# Mutating a minibinder against a bacterial pentapeptide repeat protein

The target is a bacterial pentapeptide repeat-containing protein, or possibly one domain of it.

Target sequence: MANAEDLKKLTKSTACPNGDLTHANLRGVDLKGAQLKGANLMRADLAESILSEADLRGANLAGANLRGTNLEWVDLRGSDLDGADFTDANLRGAFLGGARICNTTMPDGRIKFTGCSKRPFLEEDITE

Starting binder: QRETRAELYRRMLEFEERVERRSAADGDEDYDDDEALVWDPEVGDLITKGEFKRKAAEYIAAAQ

In silico complex, binder last:
């Protein structure tokens, strides 16, 4: 479950680097430009949210619901996208280099397994 | 609001440069440029950064 202070910090300042946002309910929330480097968003519900221009480098998005999310110009490099669902998401200009794309649903509904060998998000990646 | 193909790919290049500069400033050097992938809206899929840059240069030149 998401850390309550991290969730509050995110909703107030759009910044929560390395935050514990697991299972957070962020559906429809405006998070444009959010600073989420290294954040743990495992199984978070981000459906229809705005994450355009967000920094998600190294973030854990495993199992996250990203349906219909605006991800234009997002930095997803090195992120863990195992099981993430991008159905109908807008990824225009998004950077996904080094991301773990494994059982990942793409915007058109196809499921990709092209990055299953990439490093997953691990306990040692949690700071504090 | 529609933008031209050249305008879109120019913005994508500018963003890529900003992102790389941010990573260098943070000391995050190892987001694997060999597998560097960018979402290309025309393809509806991921393409390599090299292919993206070649496409962008071509579209920008053609619009002059």
């Amino acid at each position: 479950m998401a850390n309550a202070e991290d969730l509050k910090k995110l909703t107030k300042s759009t910044a929560c680097p390395n935050g514990d946002l697991t299972h957070a309910n962020l559906r429809g929330v405006d998070l444009k430009g959010a600073q989420l480097k290294g954040a743990n968003l495992m199984r978070a519900d981000l459906a229809e949210s705005i994450l355009s221009e967000a920094d998600l480098r190294g973030a854990n998005l495993a199992g996250a619901n990203l349906r219909g999310t605006n991800l234009e110009w997002v930095d997803l490099r090195g992120s863990d996208l195992d099981g993430a669902d991008f159905t109908d998401a807008n990824l225009r200009g998004a950077f996904l280099g080094g991301a773990r794309i494994c059982n990942t649903t793409m915007p058109d509904g196809r499921i990709k397994f092209t990055g299953c060998s990439k490093r997953p998000f691990l306990e040692e990646d949690i700071t504090e | 609001q529609r933008e031209t193909r050249a305008e879109l790919y120019r913005r994508m290049l500018e963003f890529e440069e900003r992102v790389e500069r941010r990573s260098a400033a943070d000391g995050d050097e190892d987001y694997d440029d060999d597998e560097a992938l960018v979402w290309d809206p025309e393809v509806g899929d991921l393409i390599t950064k090299g292919e993206f840059k070649r496409k962008a240069a071509e579209y920008i030149a053609a619009a002059q």

All structures and binding changes here come from computed predictions of each variant's interface, not from measurements.

## 1. E20→F and S23→E

Q: What happens when the binder's first helix takes E20→F and S23→E together?

A: The pair is computed to be unfavorable, so the starting design remains the baseline. Binder E20 only grazes target R77, while binder S23 hydrogen-bonds to target R57 and R77. A glutamate might seem a natural partner for those arginines, but the variant cannot be placed reliably on the target, and neither mutation can be blamed alone.

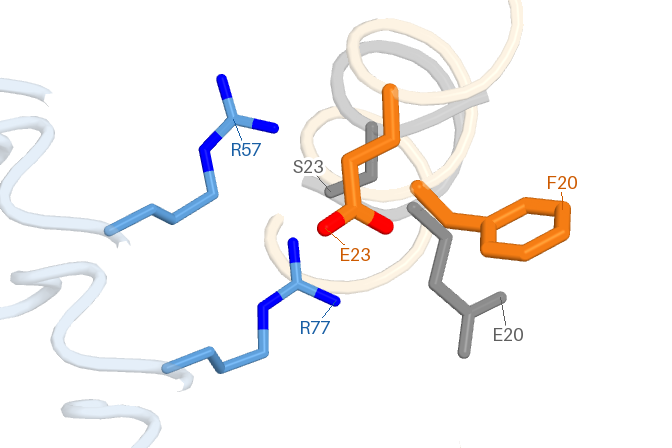
E20→F and S23→E with target R57 and R77, showing old side chains in gray, new ones in orange and target residues in blue. Each close-up shows one of several predicted models, with close polar atoms joined by dashes; some don't hold up in repeat predictions, and the text doesn't count them.

## 2. R11→K

Q: Does R11→K, exchanging one positive side chain for another in helix 1, matter?

A: The prediction is essentially unchanged, and the baseline keeps R11. Both side chains rest against target W73. Lysine avoids the arginine's close approach to the like-charged target R92, but relieving that repulsion appears to be worth little.

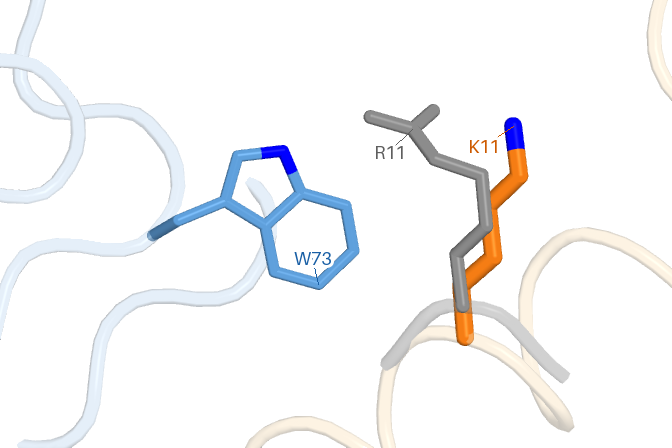
R11→K beside target W73.

## 3. F52→L

Q: How does the design respond to F52→L in helix 2?

A: The modelled interface improves, and this becomes the baseline. Neither side chain keeps up any contact with the target. Elsewhere, binder F15, V19 and V38 gain packing against target V74, F95 and G93 respectively, while binder M12 leaves target G93. The smaller residue may let the binder settle differently, an indirect effect.

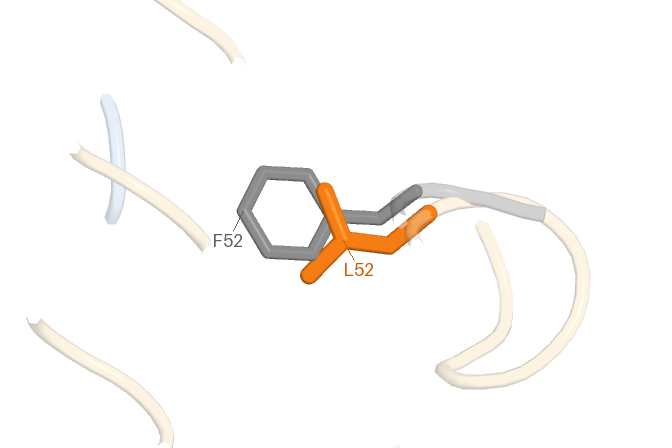
F52→L, with no target residue near enough to draw.

## 4. A24→R

Q: What does A24→R, adding a long, charged side chain to helix 1, do?

A: The calculation is indifferent, and the mutation is not kept. Neither alanine nor arginine engages the target steadily, which probably explains why so different a side chain is tolerated.

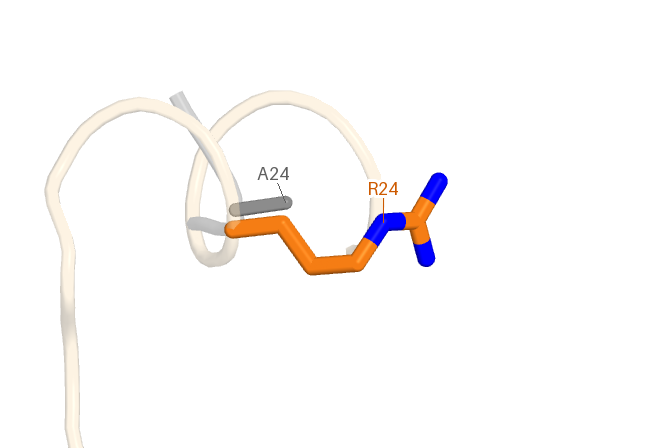
A24→R, with no target residue within drawing range.

## 5. F15→L

Q: What comes of another phenylalanine-to-leucine mutation, F15→L in helix 1?

A: It is a predicted loss, so F15 stays. The binder's ring lies against target W73, V74 and F95, whereas leucine reaches only the aromatics. Binder V19 also loses its packing with target D75, though binder D26 gains a salt bridge to target K37. A broad ring seems to fill this hydrophobic patch better than a smaller, branched chain.

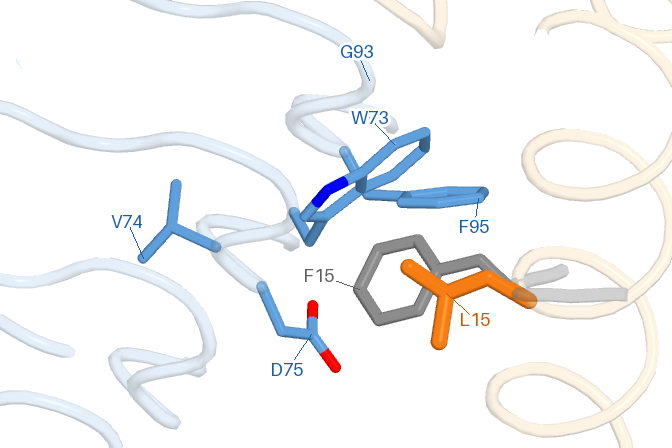
F15→L among target W73, V74, D75, G93 and F95.

## 6. D28→Y

Q: How does D28→Y, in the loop after helix 1, fare?

A: It is disfavored by the calculation and dropped. Binder D28 forms salt bridges with target K37 and R57, which a neutral tyrosine cannot do. Losing that charge pairing is a plausible cause, but the variant's position on the target is too uncertain to describe new contacts.

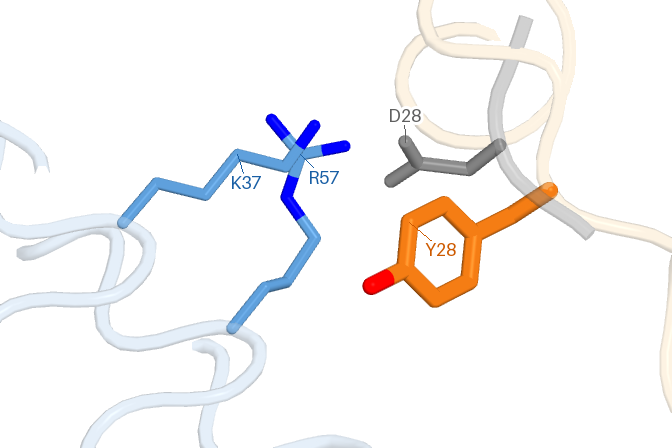
D28→Y overlaid on the baseline's pose, with target K37 and R57.

## 7. L8→Q

Q: What if L8→Q makes the early part of helix 1 more polar?

A: This is expected to hurt, and leucine is retained. Either residue merely brushes target W73 and R92, so local contacts do not explain the result. Farther along, binder F15 loses packing with target V74, and binder V19 with target D75 and R77, suggesting that the helix sits differently.

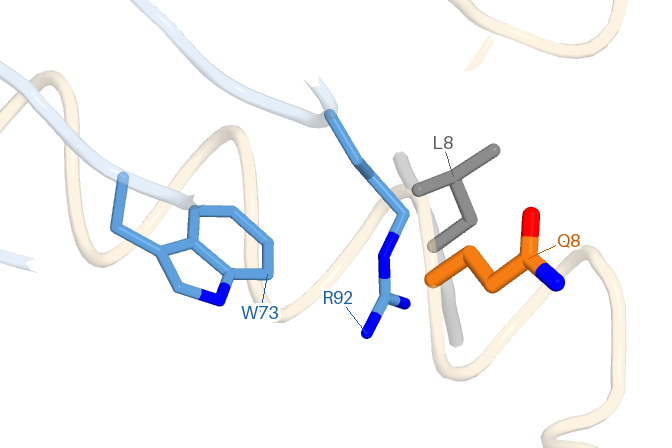
L8→Q near target W73 and R92.

## 8. L46→H

Q: What is the effect of L46→H on the binder's second strand?

A: The modelled interface deteriorates, leaving the baseline as it is. Histidine lies against target L96 just as leucine does, so no lost contact accounts for the difference. A polar ring may simply be a poorer partner for that nonpolar side chain.

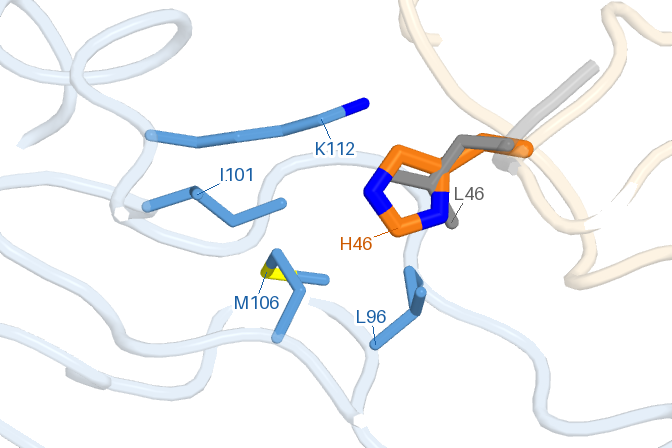
L46→H with target L96, I101, M106 and K112.

## 9. F15→K and S23→D

Q: Suppose helix 1 gains opposite charges through F15→K and S23→D. What follows?

A: The combination is computed to be unfavorable and is set aside. Binder K15 still meets target W73 and F95 but misses V74. Binder D23 replaces serine's hydrogen bond to target R77 with salt bridges to target R57 and R77, yet also approaches the negative target D75.

Meanwhile, binder V19 loses its packing with target D75 and its backbone hydrogen bond to target R77, and binder R22 stops packing against target D55. Either mutation could be responsible, and new salt bridges evidently do not guarantee a predicted gain.

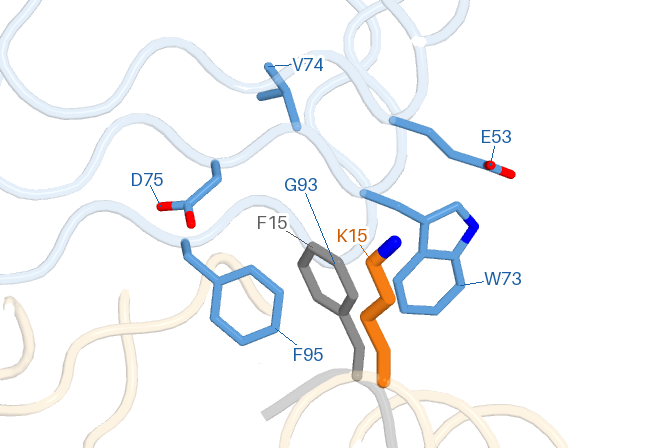
F15→K among target E53, W73, V74, D75, G93 and F95.

## 10. R11→V and P41→Y

Q: Where do R11→V in helix 1 and P41→Y in the loop between the strands lead?

A: Together they give a predicted loss, and neither is kept. Binder V11 preserves the contact with target W73 without placing a charge near target R92. Binder Y41 leans on that arginine, as proline does, and adds hydrogen bonds to the backbone of target A89 and L91. Binder Y31 shifts from target G78 to G97 and G98, and binder F15 loses target V74. These mixed changes neither explain the outcome clearly nor single out one mutation.

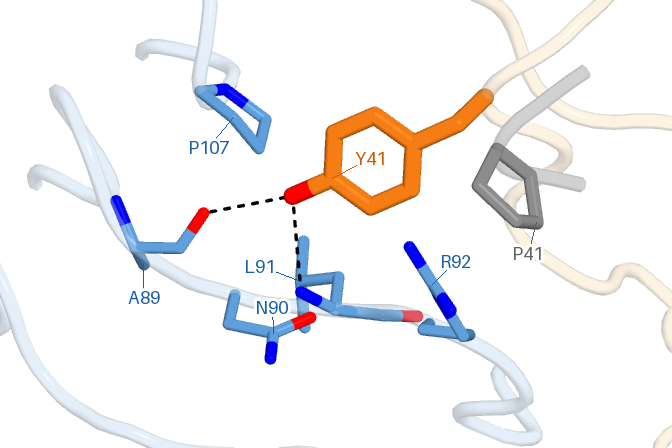
P41→Y with target A89, N90, L91, R92 and P107.

## 11. E35→S

Q: What does E35→S do in the loop leading into strand 1?

A: The calculation disfavors it, so glutamate remains. Binder E35 forms a salt bridge with target K118, while serine only skims target G97 and G98. The short, neutral side chain presumably lacks both the reach and the charge to hold the lysine.

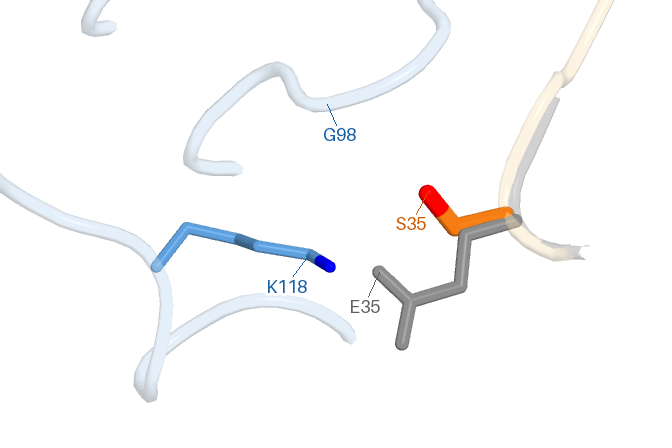
E35→S with target G98 and K118.

## 12. R22→H

Q: How is R22→H, late in helix 1, received?

A: It is expected to hurt and is not adopted. Binder R22 lies against target D55 and R57 and makes salt bridges to target D55 and D75, despite the nearby positive charge. Histidine holds no lasting contact.

Binder L8 and Y31 gain packing with target W73 and G97 respectively. However, binder F15 loses target V74, and binder V19 loses target D75 and its backbone hydrogen bond to target R77. The cost may lie in this wider loosening rather than in the salt bridges alone.

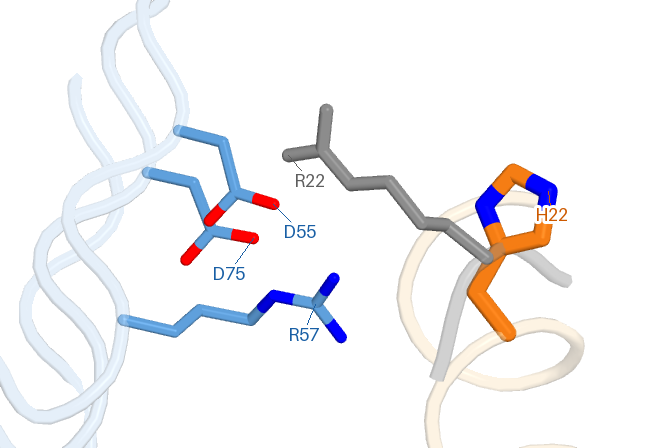
R22→H with target D55, R57 and D75.

## 13. E29→P

Q: What happens when E29→P puts a proline in the loop after helix 1?

A: It brings a predicted gain and joins F52→L in the baseline. Glutamate has no steady partner here, but proline nestles against target F121, which binder Y31 now meets too. Binder V19 gives up packing with target F95. The new nonpolar contacts may contribute, as may proline's stiffening of the loop.

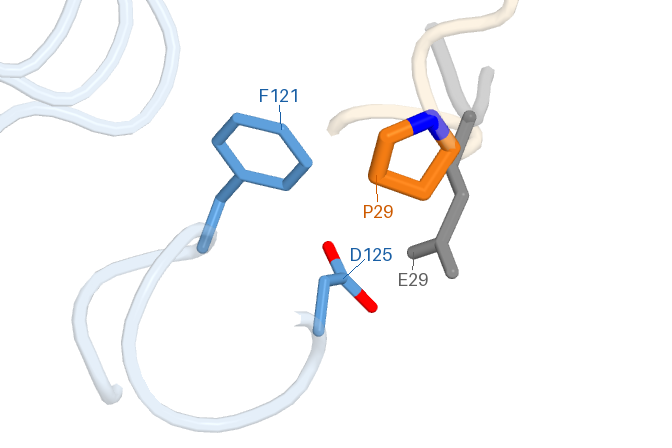
E29→P with target F121 and D125.

## 14. D26→Y

Q: What about D26→Y, at the end of helix 1?

A: The modelled interface deteriorates sharply, and aspartate stays. Binder D26 forms a salt bridge with target R57, whereas the tyrosine variant yields no trustworthy arrangement of the complex. As with binder D28, a small acid seems to suit this basic patch, although lost charge and added bulk cannot be told apart.

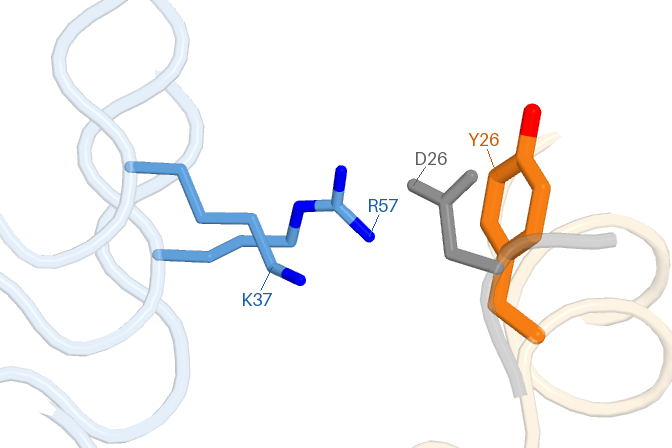
D26→Y with target K37 and R57.

## 15. E16→G

Q: What results from removing a side chain in the middle of helix 1 with E16→G?

A: The mutation is favored by the calculation and carried forward. Binder E16 presses against target F95, which glycine hardly reaches, and binder P29 and Y31 both lose their packing with target F121. The contacts do not explain the predicted gain. One possibility is that the target's hydrophobic ring is better off without a carboxylate beside it.

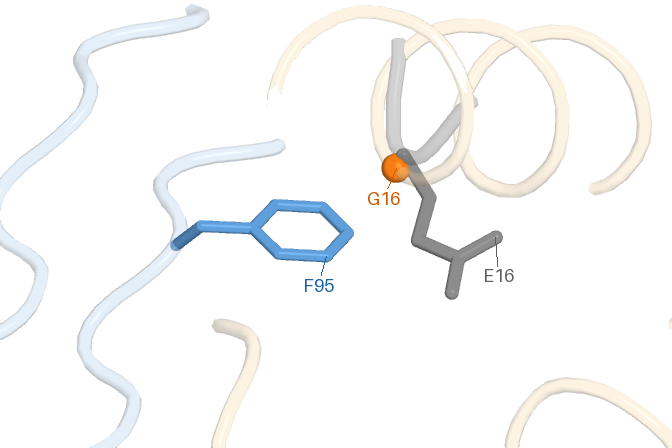
E16→G beside target F95.

## 16. S23→G

Q: How does a further glycine in helix 1, S23→G, compare with the baseline?

A: It is computed to be about neutral, and the baseline is unchanged. Serine's hydrogen bond to target R77 disappears, leaving glycine in only faint contact with target R57 and R77. That bond therefore looks dispensable in this design.

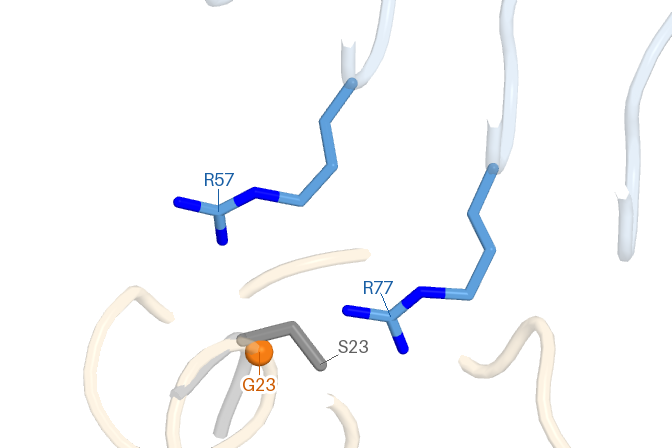
S23→G with target R57 and R77.

## 17. R22→D

Q: What does reversing a charge in helix 1 with R22→D do?

A: The prediction hardly moves, and R22 is retained. Aspartate gives up the salt bridges to target D55 and D75 and only grazes target R57. Those bridges thus appear inessential here. Unlike histidine in variant 12, aspartate leaves the contacts of binder F15 and V19 intact, which may explain the contrast, though the baselines also differ.

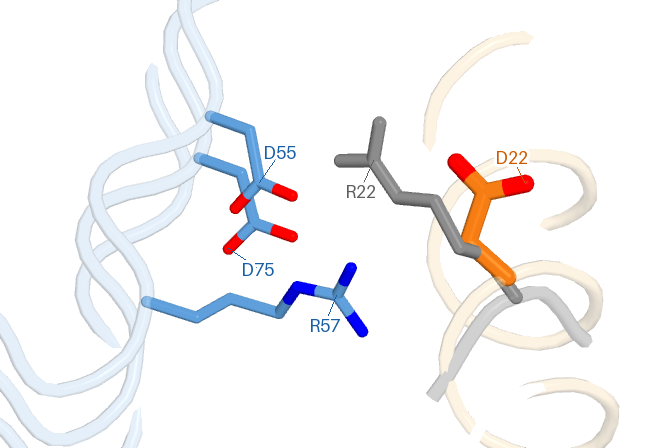
R22→D with target D55, R57 and D75.

## 18. R5→K and S23→G

Q: What happens when R5→K, near the start of helix 1, accompanies S23→G?

A: The pair is expected to help, and both enter the baseline. Binder position 5 has no steady target contact with either residue, and binder G23 again forgoes the hydrogen bond to target R77. Binder Y31 trades packing with target R57 for G97, and binder L46 gains target K112. Binder F15 loses target V74, binder W39 loses a backbone hydrogen bond to target G93, and binder R22 comes near the like-charged target R77.

Since S23→G alone is neutral on the same baseline, R5→K appears to make the difference, alone or in concert with it. The contacts do not show how.

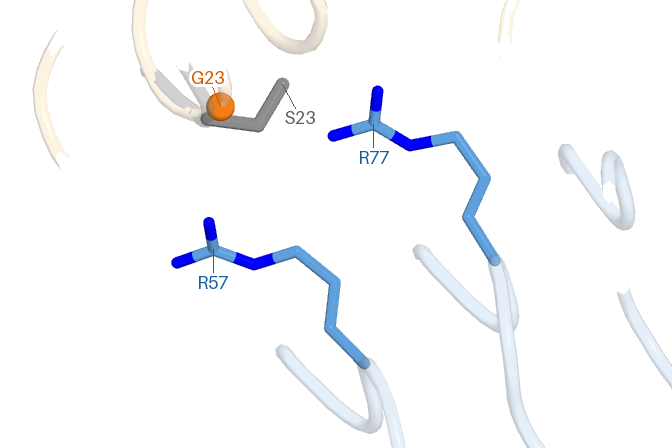
S23→G beside target R57 and R77.

## The resulting design and what the target wants

The best design carries R5→K, E16→G, S23→G, E29→P and F52→L. Its interface is modelled with confidence and is predicted to be far better than the starting one.

Final binder: QRETKAELYRRMLEFGERVERRGAADGDPDYDDDEALVWDPEVGDLITKGELKRKAAEYIAAAQ

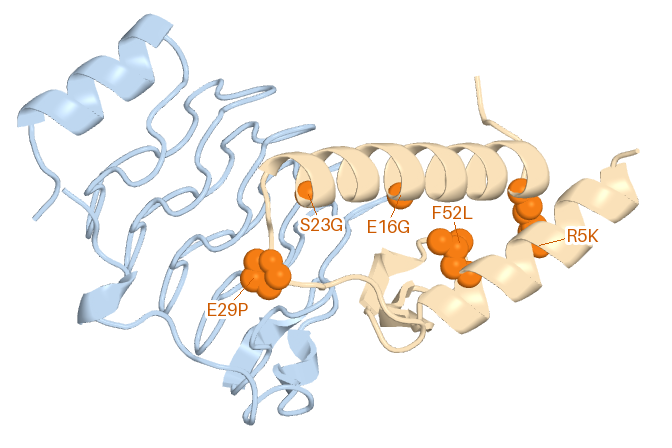
The whole final complex, with the target in pale blue, the binder in pale orange and side chains that differ from the start as orange spheres.

The predictions favor a binder that combines hydrophobic packing, charge pairing and backbone hydrogen bonds. On helix 1, they prefer aromatic F15 to leucine over target W73 and F95, with binder R11, M12 and V19 lining the same face. They favor acids at binder positions 26 and 28, facing the basic patch of target K37 and R57, and glutamate over serine at binder position 35.

In strand 1, binder L37 and W39 pair with the backbone of target A94, L96 and G97, and the tryptophan covers target L91, M106 and P107. Binder E3 pairs with target R92, binder D32 with target R77, and binder D45 with target R110 and K112. No variant tests these binder positions.

The calculations argue against tyrosine at binder position 28 and especially 26, polar replacements for binder L8 and L46, and histidine at binder position 22. Acids at binder position 23 are disfavored in paired mutations, so their own effect is unresolved. The predicted gains come from positions with little target contact or an apparently dispensable one, which favors preserving the aromatic and acidic anchors while varying the residues around them.